Shaping a nanobody against pyruvate carboxylase subunit B

The target is pyruvate carboxylase subunit B from Archaeoglobales, possibly a single domain of it: MPLKDELIDKLGRMFDELVDKNITYERIQWEVDNFVYPYIGSYLAEGKLSKEEGKEIFQFCEMKLKEIKERLKG

The starting binder is a 118-residue nanobody: QVQLVESGGGLVQPGGSLRLSCVDSRSIFSESDLNWYRQAPGKERELVAALSFFGFSFYADSVKGRFTISRDNAKNTVYLQMRDLKPEDTAVYYCNLLTLGSSEYSPWGQGTQVTVSS

A model of the two together, with the target as the first chain:
């Protein structure tokens, strides 16, 4: 399984766990900004992910954050 | 009440190694982001390494490749393995945590002194 797909799968489980634990949108966004994005950035800098793969992971995270934000409006 | 206790510091020569530990039996380490900071005299406290509750790690550029953060949830302990130590690593090292569902970091402990000197 490509590293990009492994990371997306791991991140999906992370988001599910945070939602299941009723963690606020603001804290979930904080986790993404302070851990996920720097971690992905490190892999990009080391050449372990292509620019395109990094973009896919960032887009996945943005989609999940948007979904979670909308869920909490309801 | 969370009270983290840092240990493992000491005096080492450049190129040496130390492993710092931080423990508190009352903490829920498995549900917390764990951090190591350091503060040199006359400087602001700076983040050195962090380990998210979900296993993502981050390192300051100055220590990347030389320091490794890890956790042992069964022992409620976070470690900082330091290798290839340099004089600029001299500082008091502190740990803290941020539990999921909390907006406040744990209080600072007394820290552990690391001194790198020839």
């Amino acid at each position: 399984m490509p590293l990009k797909d492994e990371l997306i799968d791991k991140l999906g489980r992370m988001f599910d766990e945070l939602v299941d634990k009723n963690i606020t949108y603001e804290r979930i966004q904080w986790e993404v900004d302070n851990f996920v994005y720097p971690y992905i950035g490190s892999y990009l800098a080391e050449g372990k992910l292509s620019k395109e793969e990094g973009k896919e992971i960032f887009q996945f995270c943005e989609m999940k954050l948007k979904e979670i934000k909308e869920r909490l409006k309801g | 009440q969370v009270q983290l206790v840092e240990s493992g510091g000491g005096l080492v020569q450049p190129g040496g190694s130390l492993r710092l530990s931080c423990v508190d039996s009352r903490s829920i380490f498995s549900e917390s982001d764990l951090n190591w900071y350091r503060q040199a005299p006359g400087k602001e406290r700076e983040l050195v390494a962090a380990l998210s509750f979900f296993g993502f790690s981050f390192y300051a550029d100055s220590v990347k490749g030389r320091f490794t953060i890890s956790r042992d949830n069964a022992k409620n302990t976070v470690y900082l393995q330091m290798r290839d130590l340099k004089p600029e690593d001299t500082a008091v090292y502190y740990c803290n945590l941020l539990t999921l569902g909390s907006s406040e970091y744990s209080p600072w402990g007394q820290g552990t002194q690391v001194t790198v000197s020839s």

Residues are numbered sequentially along each chain, without an antibody numbering scheme. The site is mostly helical, with nonpolar target residues such as Leu11, Met14, Leu18 and Phe35 lying among charged ones. The binder's CDR1 forms salt bridges from Glu31 to target Lys21 and from Asp33 to target Arg27. CDR2 presents Phe53, Phe54 and Phe56 to the helices, while CDR3 meets target Leu18, Arg27 and Trp30.

All the complexes are computer models, and the binding outcomes are predictions drawn from them, not measurements. Each round mutates the best binder so far, called the parent sequence.

Round 1 changes Ala50 to Met, which is predicted to weaken affinity. Both side chains rest on target Phe35, so the longer one finds no new partner, and the backbone hydrogen bond from binder Thr99 to target Arg27 disappears. The added bulk may shift the binder. Ala50 stays.

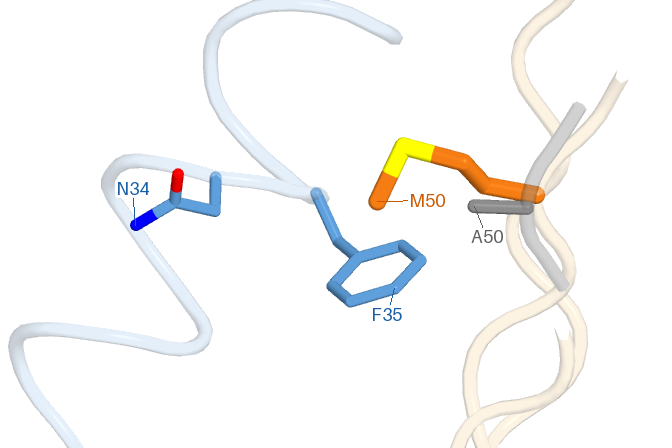
Ala50 to Met beside target Asn34 and Phe35, with the old side chain gray, the new one orange and target residues blue. Only one of the repeated predictions is pictured each time, with dashes for its possible hydrogen bonds; the text counts only contacts that most of the models share.

Round 2 combines Ser52 to Phe, Phe53 to Leu and Leu98 to Phe, and is predicted to underperform the parent sequence badly. No reliable binding geometry emerges. In the parent, Ser52 lies against target Phe35, Phe53 against target Leu18 and Glu31, and Leu98 against target Arg27 and Trp30. The new rings may crowd these contacts, but the effects cannot be separated.

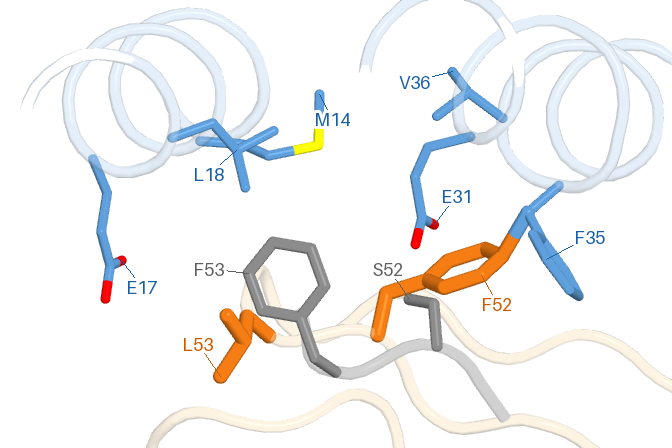
Phe53 to Leu and Ser52 to Phe near target Leu18, Glu31 and Phe35.

Round 3 makes Ala50 to Ile, Gly55 to Asp and Phe56 to Tyr, a set computed to be strongly destabilizing for binding. The model cannot place this binder with confidence. The parent's Gly55 only grazes target Lys10, but Ala50 meets target Phe35, and Phe56 nestles among target Lys10, Leu11, Met14, Val36 and Tyr39. Enlarging either packed residue could spoil the fit.

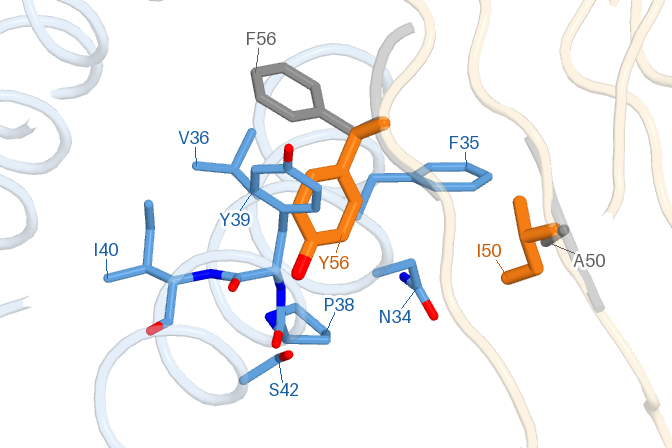
Phe56 to Tyr and Ala50 to Ile, laid onto the parent's pose near target Phe35, Val36 and Tyr39.

Round 4 tries Ser52 to Thr, Phe53 to Tyr and Phe56 to Trp, which together greatly weaken predicted affinity. Thr52 keeps target Phe35, Tyr53 keeps target Leu18 but leaves target Glu31, and Trp56 trades target Met14 for Leu7. Binder Phe54 gains a backbone hydrogen bond to target Lys10 but stops packing there and on Arg13. In CDR3, Tyr105 reaches target Trp30 and Thr99 loses its bond. The larger side chains seem to reseat the interface.

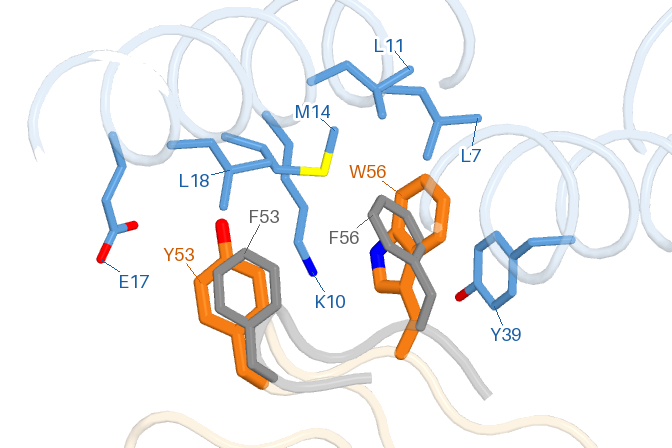
Phe56 to Trp and Phe53 to Tyr near target Leu7, Leu11, Met14 and Leu18.

Round 5 changes only Phe56 to Tyr, and its predicted standing is far below the parent sequence. One added hydroxyl leaves the complex without a dependable arrangement. The space by target Leu11, Met14 and Val36 probably offers it too little room or no hydrogen-bonding partner. This mutation alone could account for round 3.

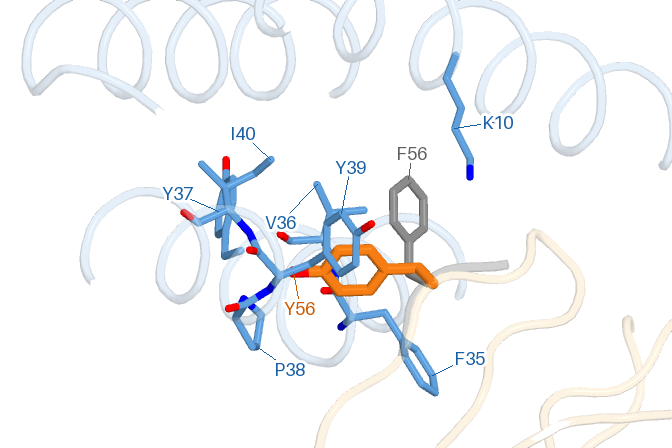
Phe56 to Tyr, laid onto the parent's pose near target Lys10, Val36 and Tyr39.

Round 6 brings Leu98 to Ala, Leu100 to Phe and Ser102 to Asp, and the computed verdict is severe destabilization of binding. There is no trustworthy model of the new contacts. Alanine would cover less of target Arg27 and Trp30, and phenylalanine may be too large beside target Leu18. Either could disturb the loop, including Ser102's backbone bond to target Arg27.

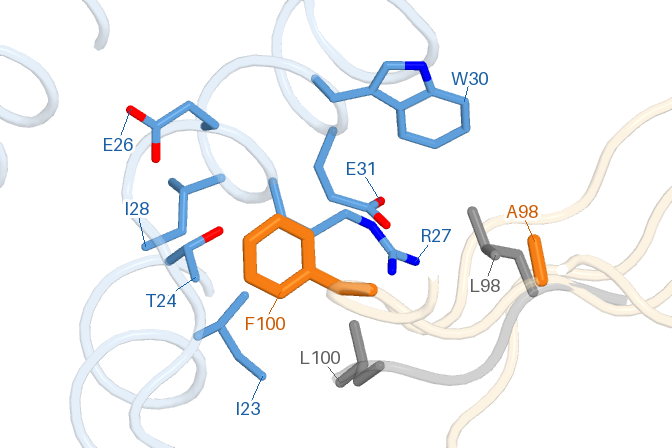
Leu100 to Phe and Leu98 to Ala, laid onto the parent's pose near target Ile23, Arg27 and Trp30.

Round 7 introduces Asp33 to Phe, Leu51 to His and Leu98 to Ile, which are expected to weaken affinity sharply. The binder's placement becomes uncertain. Phe33 cannot form Asp33's salt bridge with target Arg27, and isoleucine's branching may alter packing on that same arginine. Leu51 had only brushed target Phe35. The starting design remains the parent sequence.

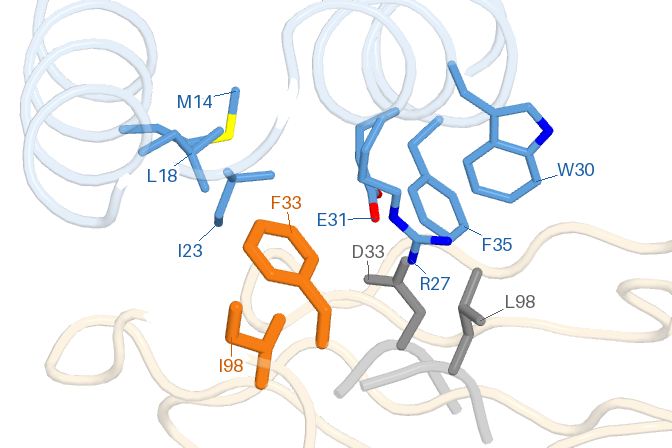
Asp33 to Phe and Leu98 to Ile near target Arg27, Trp30 and Phe35.

Round 8 changes Phe58 to Lys, which is predicted to outperform the parent sequence. The phenylalanine had no lasting contact with the target. Lysine hydrogen-bonds to the backbone of target Asn34 and lies against target Phe35, a combination that suits a flexible hydrocarbon stem ending in a polar tip. Lys58 is carried forward.

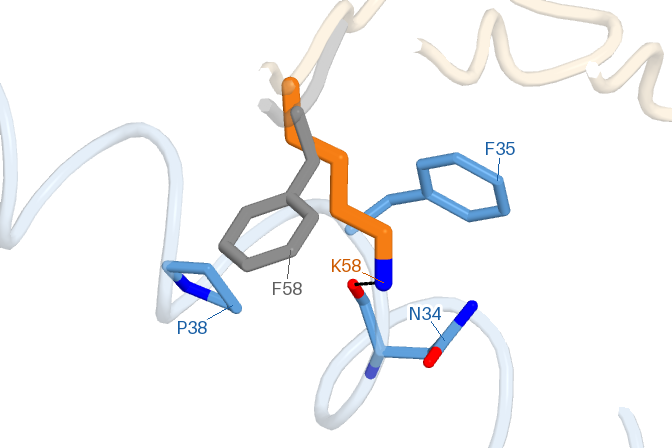
Phe58 to Lys near target Asn34, Phe35 and Pro38.

Round 9 combines Glu31 to Asp, Ser52 to Trp and Phe53 to Leu, with a large predicted destabilization of binding. No convincing complex forms. Aspartate keeps the charge that pairs with target Lys21, but tryptophan adds considerable bulk at target Phe35, and leucine replaces the ring against target Met14, Leu18 and Glu31. As in round 2, the changes at 52 and 53 are confounded.

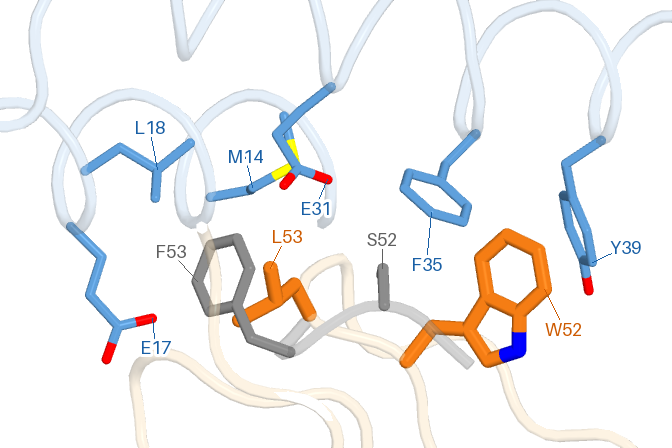
Phe53 to Leu and Ser52 to Trp near target Met14, Leu18 and Phe35.

Round 10 changes Ser102 to Arg, which leaves predicted affinity about as it is. Both residues bond to target Arg27 through their backbone, which may explain why the side chain matters little here. Binder Leu100 loses its own backbone bond to that arginine, without evident cost. Ser102 is retained.

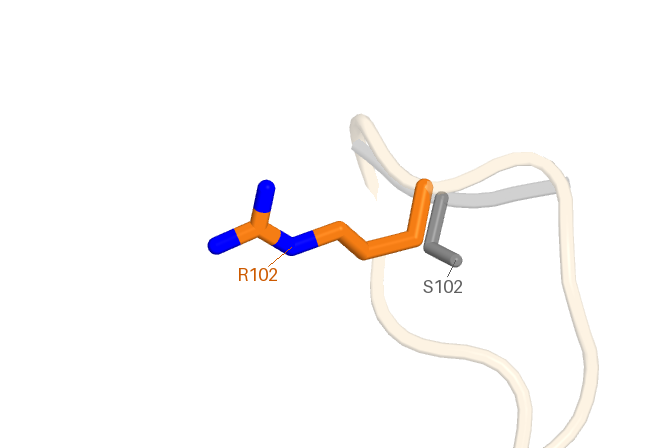
Ser102 to Arg, with no target residue close enough to be drawn.

Round 11 makes Asp33 to Tyr, Phe53 to Tyr and Phe54 to Gln, and falls far short of the parent sequence in the prediction. Both tyrosines hydrogen-bond to target Glu31, but the salt bridge to target Arg27 and position 53's packing are gone. Gln54 retains only target Met14. Binder Ala50 and Ser52 leave target Phe35, with Ser52 moving to target Tyr39, and Phe56 trades target Val36 for Leu7. The new hydrogen bonds apparently cannot repay these losses.

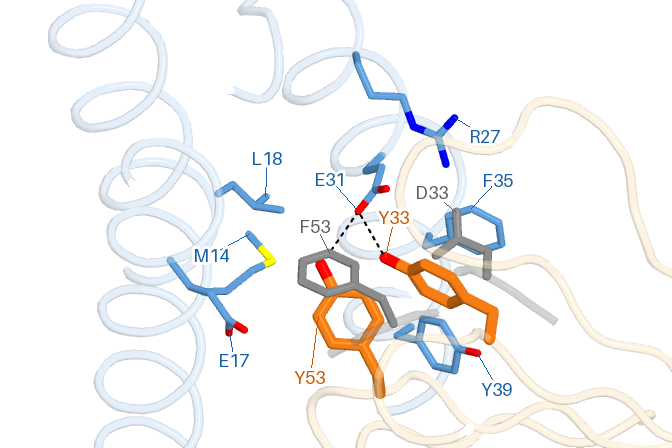
Asp33 to Tyr and Phe53 to Tyr near target Leu18, Arg27, Glu31 and Phe35.

Round 12 tries Glu31 to Asp, Phe54 to Asp and Ser103 to Thr, a set computed to stabilize binding. Asp31 keeps the salt bridge to target Lys21. Asp54 gives up some of the ring's packing but stays on target Met14 and gains a salt bridge and a backbone hydrogen bond to target Lys10. These may outweigh having both aspartates near the negative target Glu17. Position 103 makes no persistent contact either way. All three are carried forward, with no way to credit one alone.

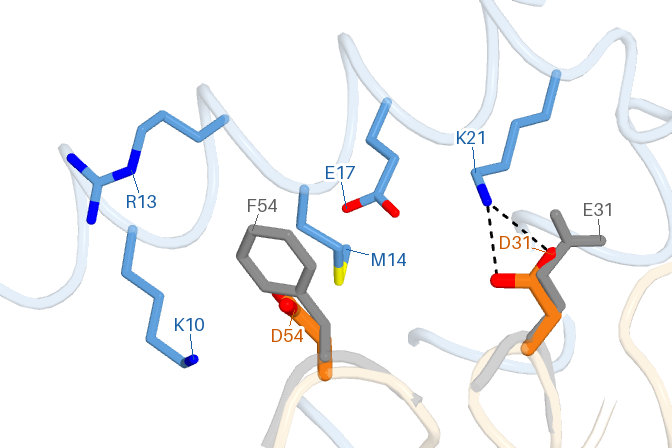
Phe54 to Asp and Glu31 to Asp near target Lys10, Met14, Glu17 and Lys21.

Round 13 brings Ala50 to Val, Phe56 to Tyr and Leu100 to Glu, and predicted affinity weakens greatly. The model finds no secure placement. Tyr56 repeats the mutation of round 5, valine enlarges the residue against target Phe35, and glutamate puts a charge where leucine met the nonpolar target Leu18 and Ile23. Any of these could contribute.

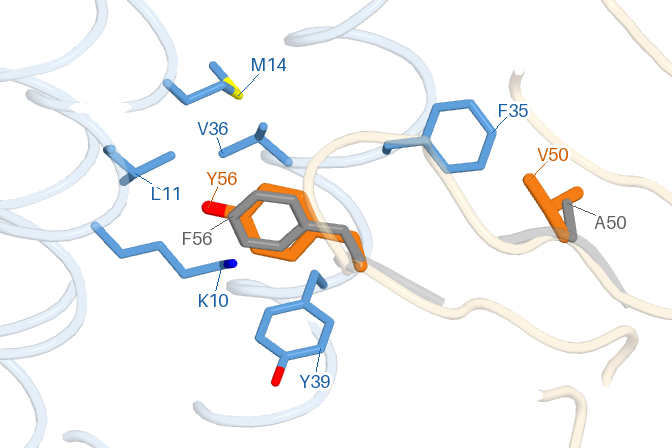
Phe56 to Tyr and Ala50 to Val, laid onto the parent's pose near target Leu11, Phe35 and Tyr39.

Round 14 combines Asp33 to Ser, Ser57 to Tyr and Leu98 to Ser, and is predicted to underperform the parent sequence by a wide margin. Ser33 hydrogen-bonds to target Glu31 but forfeits the salt bridge to target Arg27. Ser98 hydrogen-bonds to that arginine instead of packing on it and Trp30, while binder Leu100 loses its backbone bond. Added packing from Tyr57 on target Tyr39 and Phe56 on target Met14 seems insufficient compensation.

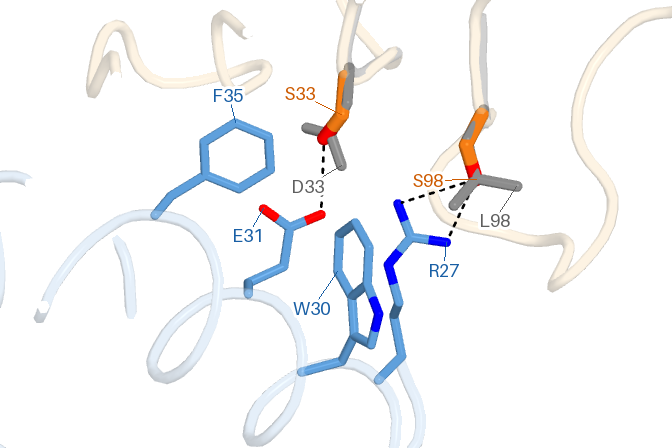
Asp33 to Ser and Leu98 to Ser near target Arg27, Trp30 and Glu31.

Round 15 introduces Asp31 to Thr, Leu98 to Asn and Thr103 to Ser, which are modelled as strongly destabilizing for binding. Thr31 hardly reaches target Lys21, so that salt bridge goes. Asn98 exchanges packing on target Arg27 and Trp30 for a hydrogen bond to the arginine, and position 103 remains uninvolved. As in round 14, lost charge pairing and lost nonpolar cover are the likely costs.

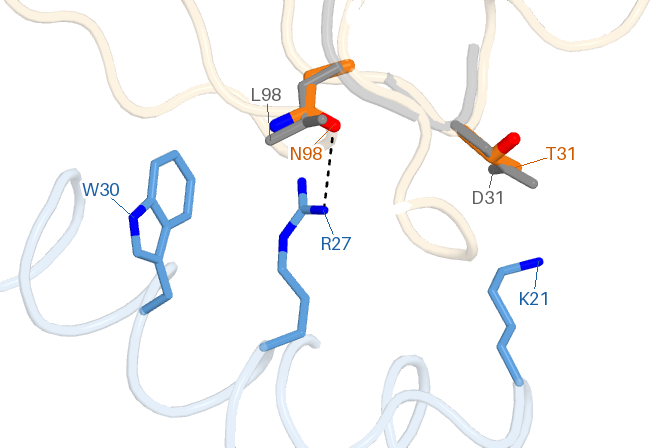
Leu98 to Asn and Asp31 to Thr near target Lys21, Arg27 and Trp30.

Round 16 changes Ser106 to Thr, which is expected to weaken affinity. Neither residue has a stable contact with the target, so the contacts do not explain this result. Ser106 stays.

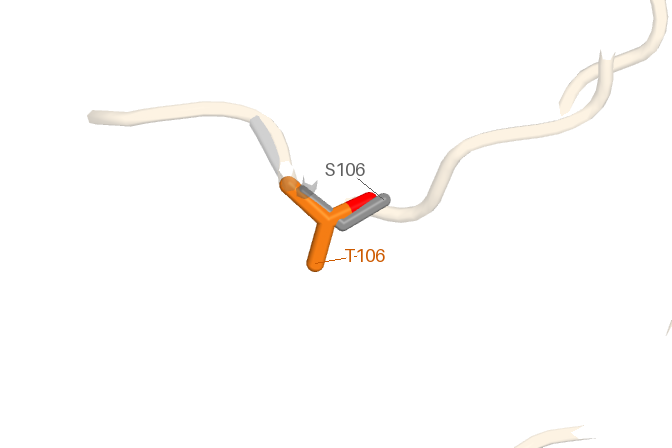
Ser106 to Thr, with no target residue near enough to show.

Round 17 makes Asp54 to Glu, Ser102 to Phe and Tyr105 to Val, and its computed standing is far below the parent sequence. The binding geometry is unresolved. Glutamate's extra length could upset Asp54's pairing with target Lys10. Ser102 bonded to target Arg27 through its backbone and Tyr105 only skimmed target Trp30, so replacing them might act through loop shape. The cause remains open.

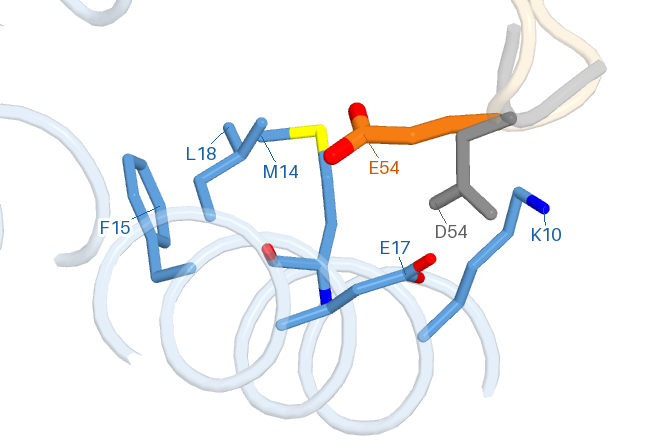
Asp54 to Glu, laid onto the parent's pose near target Lys10, Met14 and Glu17.

Round 18 tries Asp54 to Phe, Gly55 to Asp and Thr99 to Pro, and the predicted verdict is stabilizing for binding. Phe54 surrenders the salt bridge but keeps the backbone bond to target Lys10, packs across target Lys10, Arg13, Met14 and Glu17, and removes a negative charge beside Glu17. Asp55 adds a backbone bond to target Lys10 where glycine made no regular contact. Pro99 preserves the backbone bond to target Arg27 and may stiffen CDR3. Binder Asp31 also packs on target Lys21, and Phe56 on target Met14. The three are carried forward together, their individual shares unknown.

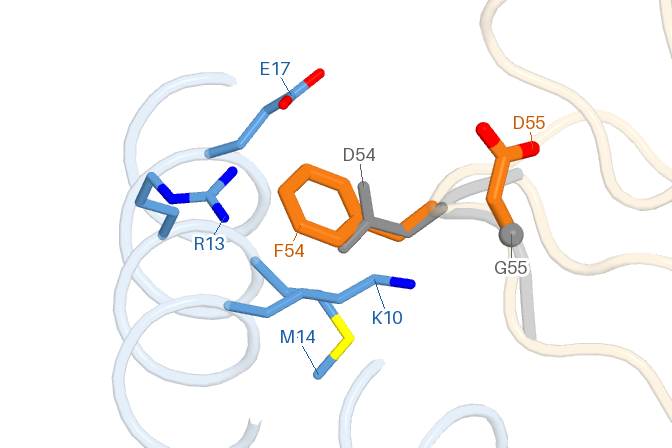
Asp54 to Phe and Gly55 to Asp near target Lys10, Arg13, Met14 and Glu17.

Round 19 combines Asp31 to Asn, Phe53 to Ser and Lys58 to Phe, which weaken predicted affinity. Asn31 reduces the salt bridge with target Lys21 to a hydrogen bond. Ser53 abandons target Met14, Leu18 and Glu31, and Phe58 loses target Asn34 and Phe35, consistent with round 8. Binder Phe54 shifts from target Lys10 and Arg13 toward Leu18, perhaps filling the vacated space, and Asp55 loses its bond. The parent sequence stands.

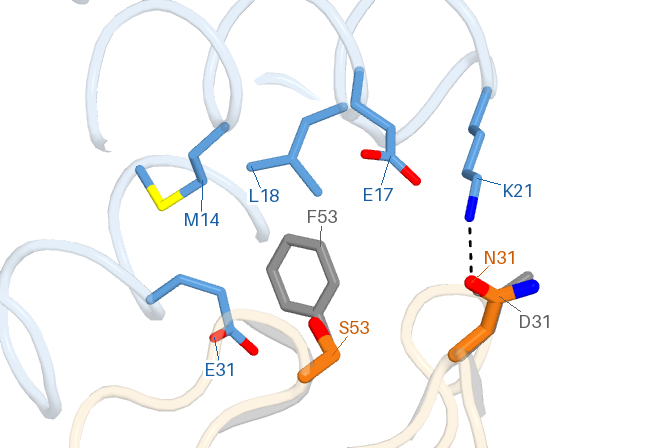
Asp31 to Asn and Phe53 to Ser near target Met14, Leu18 and Lys21.

The best design overall comes from round 18: QVQLVESGGGLVQPGGSLRLSCVDSRSIFSDSDLNWYRQAPGKERELVAALSFFDFSKYADSVKGRFTISRDNAKNTVYLQMRDLKPEDTAVYYCNLLPLGSTEYSPWGQGTQVTVSS

It differs from the start by Glu31 to Asp, Gly55 to Asp, Phe58 to Lys, Thr99 to Pro and Ser103 to Thr. Its interface is modelled with confidence, and it is predicted to bind far better than the starting design.

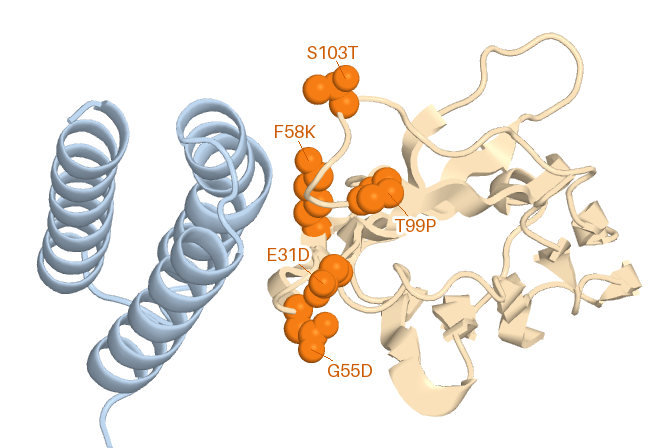
The final complex, with the target pale blue, the binder pale orange and side chains that differ from the start as orange spheres.

For this target, the predictions favor nonpolar packing bordered by complementary charges. The clearest evidence, from single mutations, supports Phe56 against target Leu11, Met14 and Val36, Lys58 reaching target Asn34, and a small Ala50 beside target Phe35. Combined mutations suggest keeping Ser52 small, Phe53 and Leu100 on target Leu18, and Leu98 across target Arg27 and Trp30. They also favor acidic binder residues at 31 and 33, facing target Lys21 and Arg27. Position 54 accommodates aspartate or phenylalanine, the best design pairing Phe54 with Asp55 at target Lys10, and CDR3 holds target Arg27 through backbone bonds that tolerate Pro99. The predictions argue against tyrosine at 56, extra bulk at 50 or 52, and giving up packing or salt bridges for isolated hydrogen bonds.